An asparagine sat in a short loop of the target, offering hydrogen bonds beside a largely hydrophobic helical surface. The target was a SurA N-terminal domain-containing protein from Microlunatus, and the binder was a nanobody (VHH).

Target sequence: MRPRFPAAPQRRLRLAATTVALLAVGLTAGCGDASPSVAAYVDGTTITSKQLDAAVAGVGSTVQEGQQVSPQAVLDAMVHGVIADHIAAKNNIVVTDAERGAALQGSNLEPLVSVPGAAEVAYDVADQQIVAQKIGPQPYLDQVAQQKVTLNPRYGVLDEQQKLIITDQSGSLAQPASPSPTPTP

Starting nanobody: EVQLVESGGGLVQAGDSLRLSCTASGRTFSLSNMAWFRQAPGKEREFVSVIIRAIGVTDYADSVRGRFSISADSAKNTVYLQMNSLKPEDTAVYYCAVKIGLPSGDYRLEEKYDHWGQGTQVTVSS

This is the structural model for those sequences.
């Protein structure tokens, strides 16, 4: 089950980090410093780099040796899961755990459901399909275009209309230069 | 309605490289699987490569693994196939295919795909 936090539009992580502001004195000038620990901000909902790293590691644990997982694709799924929740709320739609389970049953993403960190990605993908099916594909895509998404630039550049990370940029995060073969002693 | 247009085919020499692209017209979701298949003269169409766009996982037929690389630009609804070290046996019509929605079953089977392009010819002379 993926809880959504409609009332968590703030970047609480950074605010929490400043609490310890020791001491008040030195930190009052920089209180609430914008931490680079944020991967994306989706209209008041924060996706942290820690959440992304856990999701990438979780998805990576389910693939064959030698295959790679794109952090950009995982982040796209997570951003669009949050978008799906916002669209569902706007349209008075409730997505149930039973619906998520049914959508994933027999799919190539089903193995992710039992993997910590990766289960969220599977549900994010399921929510996109469920909400789009309930309101229609075109109305869904039109509402995606209306979402406000801010991407940490270390993960690439966001397409303004589709809210997807542009991956055909040379030097993007989509493909690390292959460090290639494991160094052999 | 989704339509797929392949491009980038042509005639090359053995050992050359070639990059194919396939663009889907119409709007698709980011979770679509996009794949390349090929059909050599007198043979059945066979799987070449797939990208599971929702999570960025790729796979390849054994005959092309290490030589071909699939990638996608989801924002442009485009998939690419970089073909290096081409051999005469790579001569075929290359087709792009897409599965709309969540993938299920064996993605190497052509019946798992909803829409197909018209194909682009790749000819590798010895």
């Amino acid at each position: 089950m993926r809880p959504r936090f409609p009332a968590a539009p703030q970047r609480r992580l950074r605010l929490a980090a400043t609490t310890v502001a020791l001491l008040a004195v030195g930190l009052t000038a920089g209180c609430g410093d914008a931490s680079p620990s944020v991967a994306a901000y989706v209209d008041g909902t924060t996706i942290t780099s820690k959440q992304l790293d856990a999701a990438v590691a979780g998805v990576g644990s389910t693939v064959q040796e030698g295959q790679q997982v794109s952090p950009q694709a995982v982040l796209d799924a997570m951003v669009h899961g949050v978008i799906a929740d916002h669209i569902a709320a706007k349209n008075n739609i409730v997505v149930t755990d039973a619906e998520r389970g049914a959508a994933l049953q027999g799919s190539n993403l089903e193995p992710l459901v039992s993997v910590p960190g990766a289960a969220e990605v599977a549900y994010d993908v399921a929510d996109q399909q469920i909400v789009a099916q309930k309101i229609g594909p075109q109305p869904y895509l039109d509402q995606v275009a209306q979402q406000k998404v801010t991407l940490n630039p270390r993960y690439g550049v966001l397409d303004e209309q589709q809210k997807l990370i542009i991956t055909d940029q040379s030097g993007s995060l989509a493909q690390p230069a292959s460090p290639s073969p494991t160094p052999t002693p | 309605e989704v339509q797929l247009v392949e491009s980038g085919g042509g005639l090359v020499q053995a050992g050359d490289s070639l990059r194919l692209s396939c663009t889907a017209s119409g709007r698709t979701f980011s979770l679509s699987n996009m794949a390349w298949f090929r059909q050599a003269p007198g043979k059945e169409r066979e799987f070449v490569s797939v990208i599971i766009r929702a999570i960025g996982v790729t796979d390849y037929a054994d005959s092309v693994r290490g030589r071909f690389s699939i990638s996608a630009d989801s924002a442009k609804n485009t998939v690419y196939l970089q073909m290096n070290s081409l051999k005469p046996e790579d001569t075929a019509v290359y087709y792009c295919a897409v599965k709309i929605g969540l993938p299920s079953g064996d993605y190497r089977l052509e019946e798992k795909y909803d829409h197909w392009g018209q194909g682009t010819q790749v000819t590798v002379s010895s």

Residues are numbered sequentially along each chain, with no antibody numbering scheme. All structures and changes in binding came from computational prediction, and none was measured.

That asparagine, target N108, hydrogen-bonded to the backbone of P103 and G105 in the binder's CDR3. Binder L102 lay against target A103 and Q129, CDR1 touched target V125, A132, P137 and L141, and CDR2 reached target V59, V63, L112 and V125. Each mutant was built from and compared with the reference, the best design so far, initially the starting nanobody. Mutations always refer to the binder.

## Mutant 1: CDR1 and CDR3

In R27→S + L102→D + G105→L, the original R27 had grazed target Q138 and L141, L102 had packed against target A103 and Q129, and G105 had bonded to target N108. The predicted outcome for engagement of the target was a large loss. No reliable pose emerged. Burying an aspartate in place of leucine is plausibly costly, but the mutations could not be judged separately.

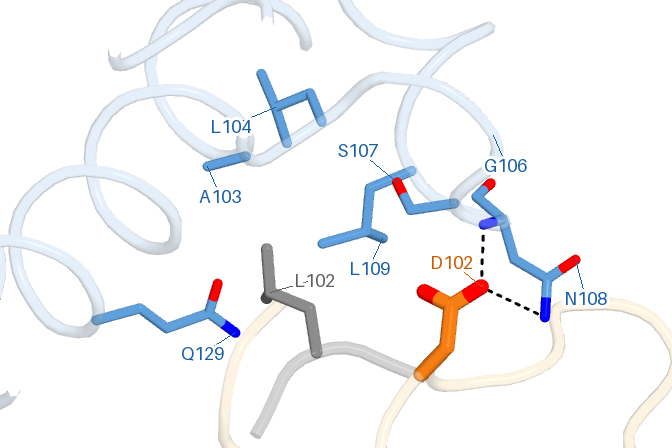
L102→D is shown near target A103, N108, L109 and Q129, with the old side chain gray, the new one orange and target residues blue. Only one of the repeated predictions is pictured each time, with dashes for its possible hydrogen bonds; the text follows the consensus of the predictions, so the two can differ.

## Mutant 2: CDR1 and CDR2

F29→L + A54→L + G56→N replaced a ring resting on target A132, P137 and L141, an alanine against target V125, and a glycine skimming target Q68, V69, S70 and A73. Following these mutations, the target was predicted to be bound far worse than by the reference. The complex could not be placed with confidence. Lost aromatic packing or crowding around CDR2 may have been responsible.

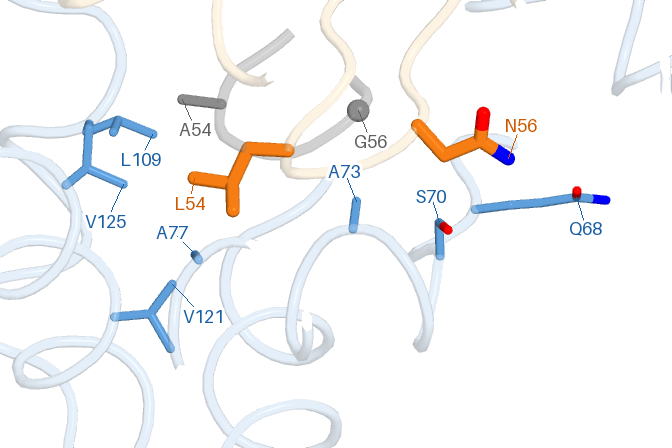
A54→L and G56→N are shown with target Q68, S70, A73 and V125.

## Mutant 3: position 52

I52→R changed a CDR2 residue that had no lasting contact with the target. Incorporating it was predicted to reduce affinity. The arginine only brushed target N108 and L109. Binder D59 gained a hydrogen bond to target Q67, but F29 left target P137 and L102 lost its backbone bond to target Q129. In this setting, arginine apparently disturbed other contacts without securing its own.

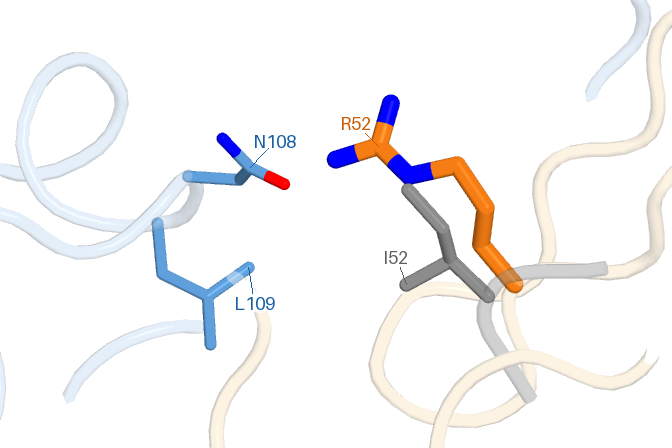
I52→R is shown beside target N108 and L109.

## Mutant 4: positions 29, 31 and 103

F29→S + L31→N + P103→F altered the CDR1 residues lying on target A132, P137, L141 and V125, along with the proline against target N108 and L109. Carrying these mutations, the binder formed a modelled interaction far weaker than that of the reference. There was no dependable pose to inspect. Making CDR1 more polar probably removed useful packing, although the new CDR3 ring could also have interfered.

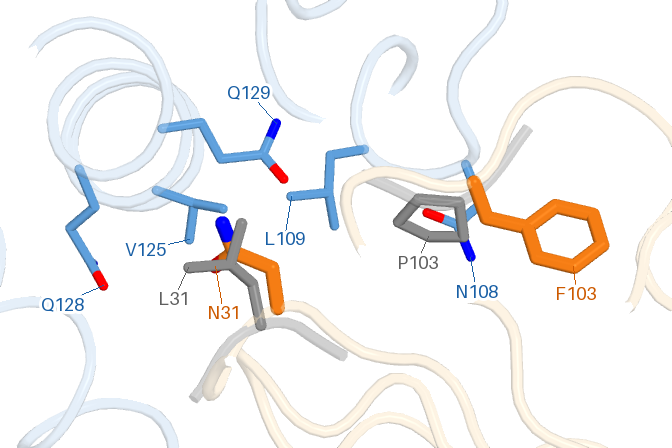
P103→F and L31→N are shown with target N108, L109, V125, Q128 and Q129.

## Mutant 5: positions 56, 103 and 105

G56→E + P103→Y + G105→L enlarged the glycine near target S70 and both CDR3 residues bonded to target N108. Relative to the reference, this made the nanobody a much poorer predicted binder. Its position on the target was uncertain. Glycine and proline have unusual backbone preferences, so loop shape may have suffered as well as fit.

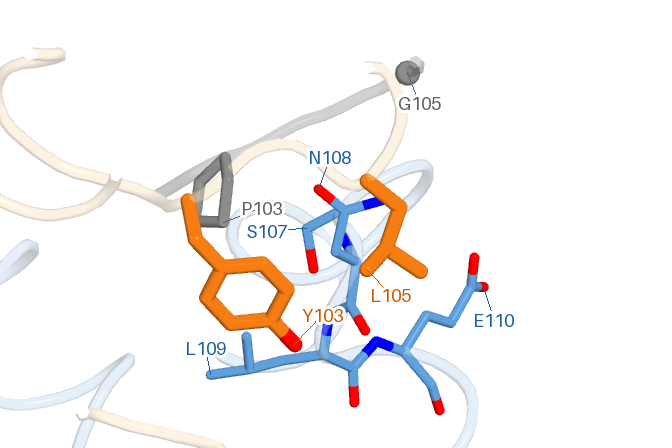
P103→Y and G105→L are shown near target S107, N108, L109 and E110, with the mutant laid onto the earlier pose.

## Mutant 6: positions 31, 102 and 108

In L31→P + L102→I + R108→V, L31 had touched target V125, L102 had touched target A103 and Q129, and binder R108 had made no steady contact. The predicted outcome for target engagement was an improvement, and this mutant became the reference.

I102 packed against target A103, V125, A126 and Q129, while P31 and V108 made no persistent contact. Binder I52 now met target N108, V57 met target V69, and I55 formed a backbone-to-backbone hydrogen bond with target S70. The contacts of A54 with target V125 and G105 with target N108 were lost. Branched isoleucine may have suited the helical surface better, but no mutation could be credited alone.

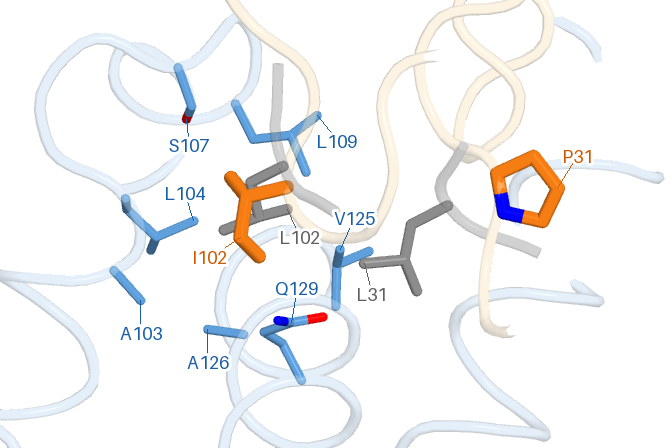
L102→I and L31→P are shown with target A103, V125, A126 and Q129.

## Mutant 7: position 31

P31→F put an aromatic ring where the CDR1 proline had made no steady contact. Following this mutation, the target was predicted to be bound better than by the reference, and F31 was carried forward.

The pose shifted, and the ring lay against target V125, Q128 and Q129. Binder S30 reached target L164, A54 reached target L109, and I102 reached target L104, although R27 lost a salt bridge to target D142. A broad ring can cover both a valine and the methylene groups of glutamines, which likely explained the gain.

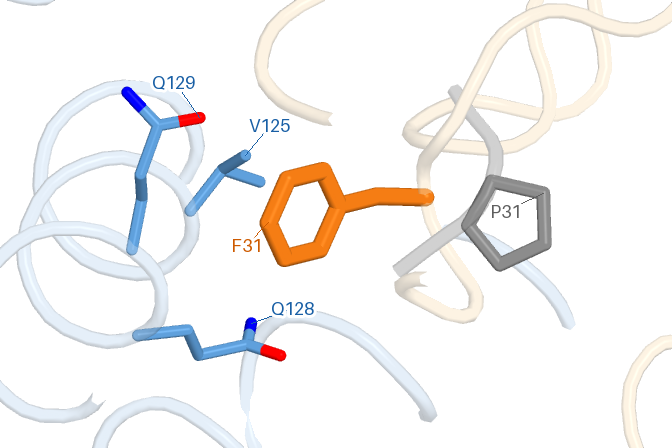
P31→F is shown against target V125, Q128 and Q129, with the old binder laid onto the new pose.

## Mutant 8: positions 55, 101 and 102

In I55→R + G101→D + I102→L, I55 had packed on target V59 and L109 and bonded to target S70. G101 had grazed target Q129, and I102 had contacted target A103, L104, A126 and Q129. Incorporating these mutations was predicted to reduce affinity sharply.

The binder adopted a different pose. R55 formed a salt bridge with target D76 and contacted H80 and Q128, D101 brushed target N108 and L109, and L102 moved to target A73, V74, L109 and V121. The new salt bridge evidently did not compensate for leaving the earlier arrangement.

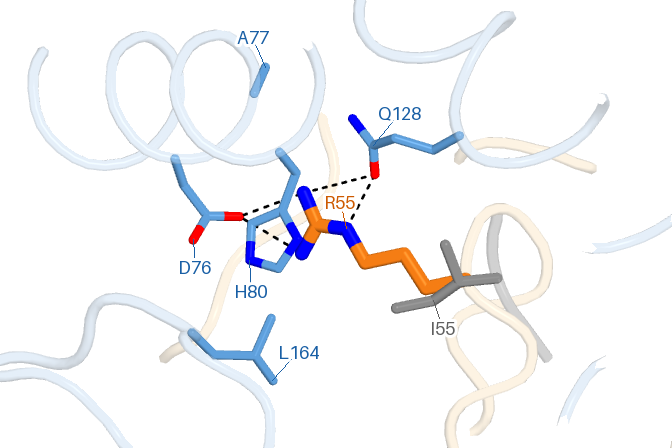
I55→R is shown with target D76, H80 and Q128, with the old binder laid onto the new pose.

## Mutant 9: leucine at 31

F31→L exchanged the ring on target V125, Q128 and Q129 for the starting residue. Carrying it, the binder formed a predicted interaction weaker than that of the reference. The pose shifted and L31 held no steady contact. Binder F29 moved from target Q129 to Y140 and L141, S30 traded target L164 for a hydrogen bond to Q129, and A54 left target L109. Hydrophobicity alone seemed insufficient without the ring's reach and flat face.

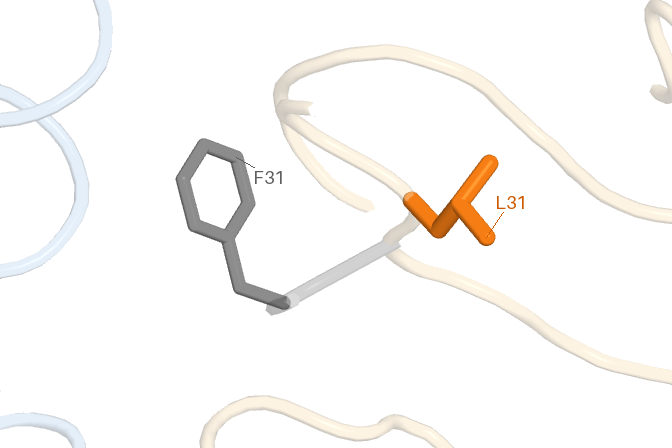
F31→L is shown with the old binder laid onto the new pose, with no target residue near enough to draw.

## Mutant 10: position 101

G101→F added a ring to a CDR3 residue that had only skimmed target Q129. Relative to the reference, it made the nanobody a poorer predicted binder. F101 packed on target Q129 and Q133, while binder F29 moved off Q129 toward target P137, Y140 and L141. The rings may have competed for the same surface, so added contacts brought no benefit.

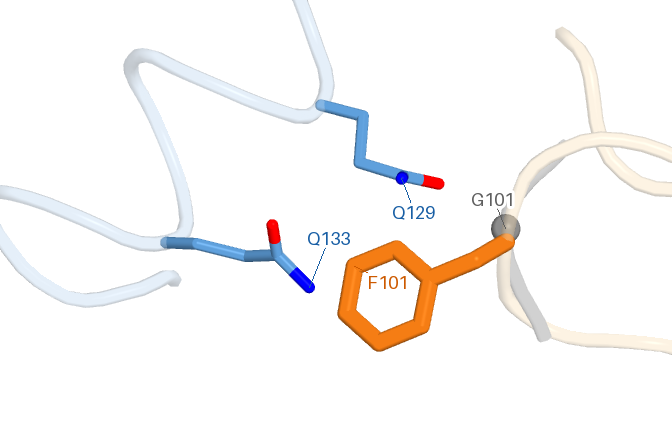
G101→F is shown beside target Q129 and Q133.

## Mutant 11: position 52 in a new setting

I52→R was tried again, now with F31, I102 and V108 present and with I52 resting against target N108. The predicted outcome for target engagement was an improvement, and this mutant became the reference.

R52 packed on target N108 and hydrogen-bonded to its backbone, while binder N33 lost a bond to that residue and I55 left target L109. The intervening mutations had probably brought position 52 close enough for arginine to donate a bond. The same substitution had hurt in mutant 3, so its value depended on context.

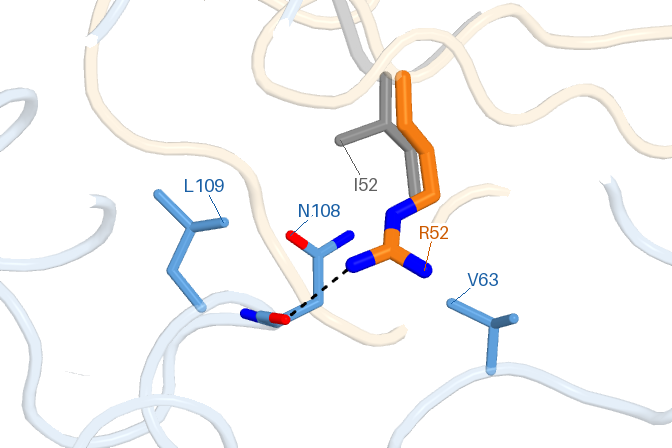
I52→R is shown with target V63, N108 and L109.

## Mutant 12: positions 55, 102 and 104

In I55→Y + I102→E + S104→H, I55 had contacted target V59 and S70, I102 had sat among target A103, L104, A126 and Q129, and S104 had made a backbone bond to target N108. Following these mutations, the target was predicted to be bound far worse than by the reference. No trustworthy pose resulted. As in mutant 1, an acid at the largely nonpolar site of residue 102 was a plausible but unproven cause.

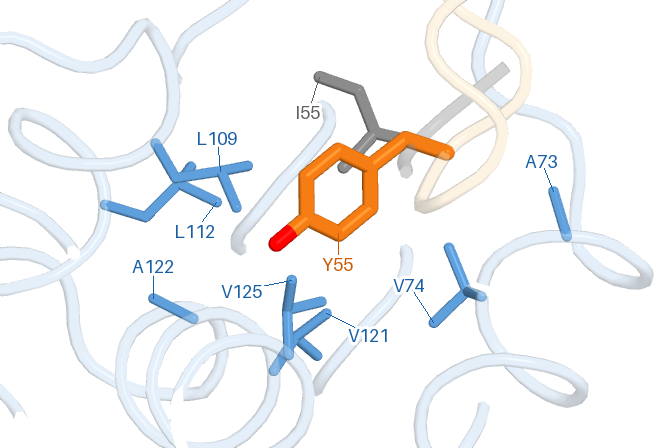
I55→Y is shown near target A73, V74, L109, L112 and V121.

## Mutant 13: position 57

V57→L lengthened a CDR2 side chain that had packed on target Q67 and V69. Incorporating it was predicted to reduce affinity greatly. The binder took a different pose, with L57 against target L141. The original site may have required valine's compact shape, though the contacts did not explain so large a response.

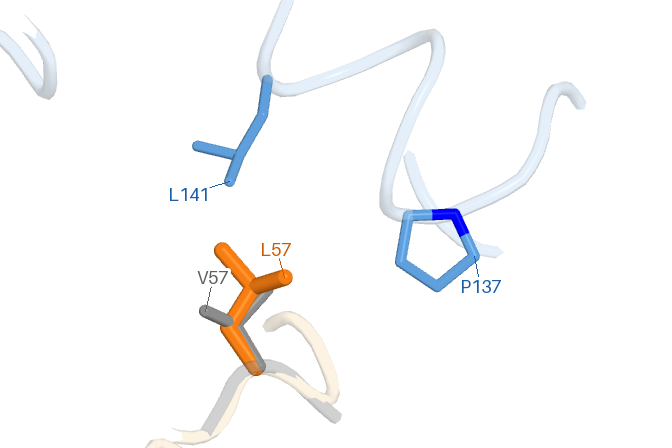
V57→L is shown near target P137 and L141, with the old binder laid onto the new pose.

## Mutant 14: histidine at 31

F31→H put a smaller, more polar ring in place of the one covering target V125, Q128 and Q129. Carrying it, the binder formed a computed interaction far weaker than that of the reference. H31 retained only target V125, and binder F29 lost target Q129. Together with the proline and leucine results, this suggested that the site rewarded a ring both broad and nonpolar.

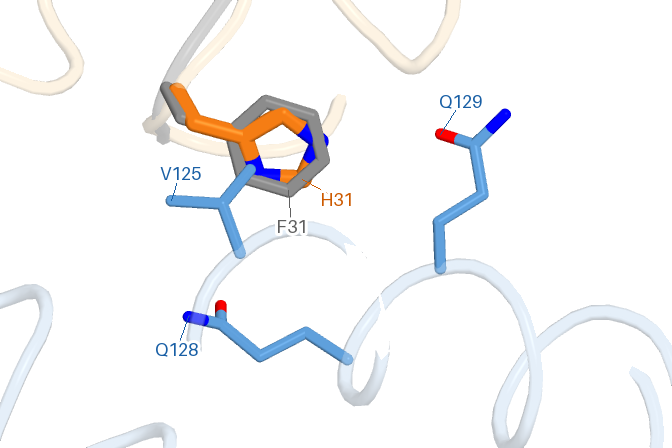
F31→H is shown with target V125, Q128 and Q129.

## Mutant 15: glutamines

In R27→Q + I102→Q + G105→Q, R27 had rested on target P137 and L141, I102 had occupied its patch beside target A103, and G105 had brushed the target's N108 loop. Relative to the reference, these mutations made the nanobody a much poorer predicted binder.

In a shifted pose, Q27 had no stable contact, Q102 touched only target S107, and Q105 packed on target S107 and N108, bonding to the S107 backbone. Binder F29 and F31 also lost contacts. The new polar interactions probably could not replace the lost packing.

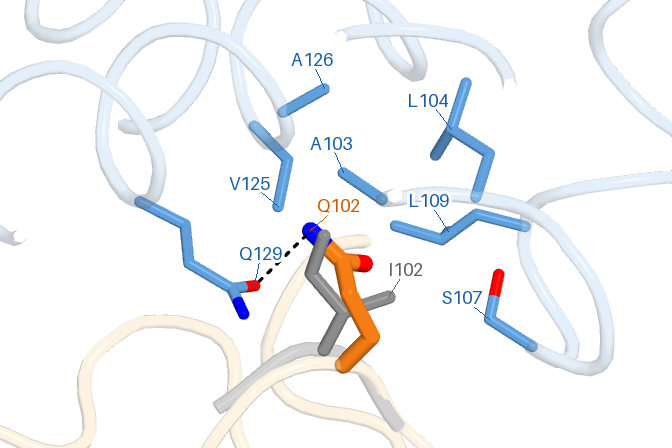
I102→Q is shown with target A103, L104, S107, A126 and Q129.

## Mutant 16: position 103

P103→M replaced the proline that packed on target N108 and L109 and shared a backbone hydrogen bond with N108. The predicted outcome for target engagement was essentially no change, and the reference was kept.

M103 preserved the backbone bond but not the packing. Binder I102 traded target L104 for L109, A54 left target L109, and S104 lost its bond to target N108. The backbone interaction at 103 seemed to matter more than the proline ring.

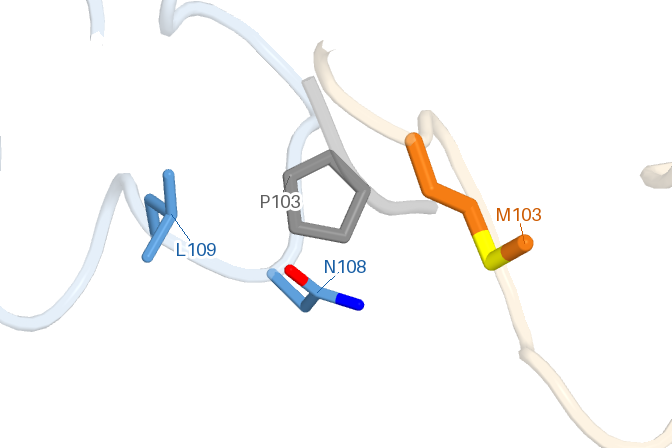
P103→M is shown beside target N108 and L109.

## What the predictions favored

The best design was mutant 11, which differed from the start by L31→F + I52→R + L102→I + R108→V. It had a confidently modelled interface and was predicted to bind far better than the starting nanobody.

Final nanobody: EVQLVESGGGLVQAGDSLRLSCTASGRTFSFSNMAWFRQAPGKEREFVSVIRRAIGVTDYADSVRGRFSISADSAKNTVYLQMNSLKPEDTAVYYCAVKIGIPSGDYVLEEKYDHWGQGTQVTVSS

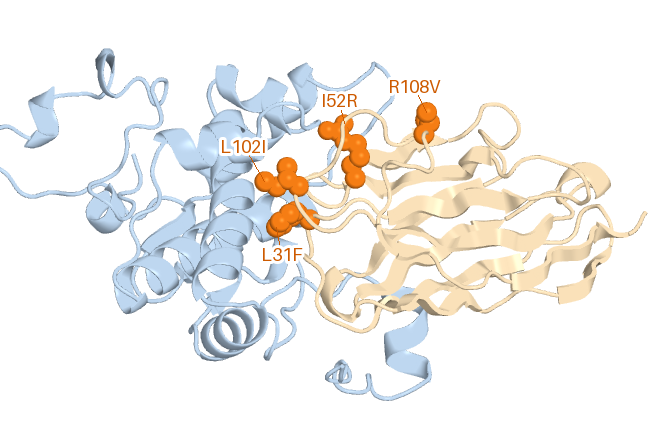
The whole final complex is shown with the target pale blue, the binder pale orange and side chains differing from the start as orange spheres.

The predictions favored nonpolar packing on the target's helices, with phenylalanine at binder position 31 over target V125, Q128 and Q129, and isoleucine at 102 among target A103, L104, A126 and Q129. Target N108 was served by backbone bonds from binder positions 103 and 104, and by arginine at 52 once the surrounding interface suited it. Either proline or methionine was acceptable at 103.

Binder I55 and V57 held CDR2 against target V59, Q67, V69 and S70, while R27 and F29 extended CDR1 along the helical surface. The framework also contributed, including a salt bridge from binder K76 to target D168, although those framework positions were never varied.

The clearest changes to avoid were leucine or histidine in place of F31, leucine at 57 and phenylalanine at 101. Polar or acidic residues at 102, and replacements of F29, I55, G56 or G105, also accompanied large predicted losses, but only in combinations that left the individual cause uncertain.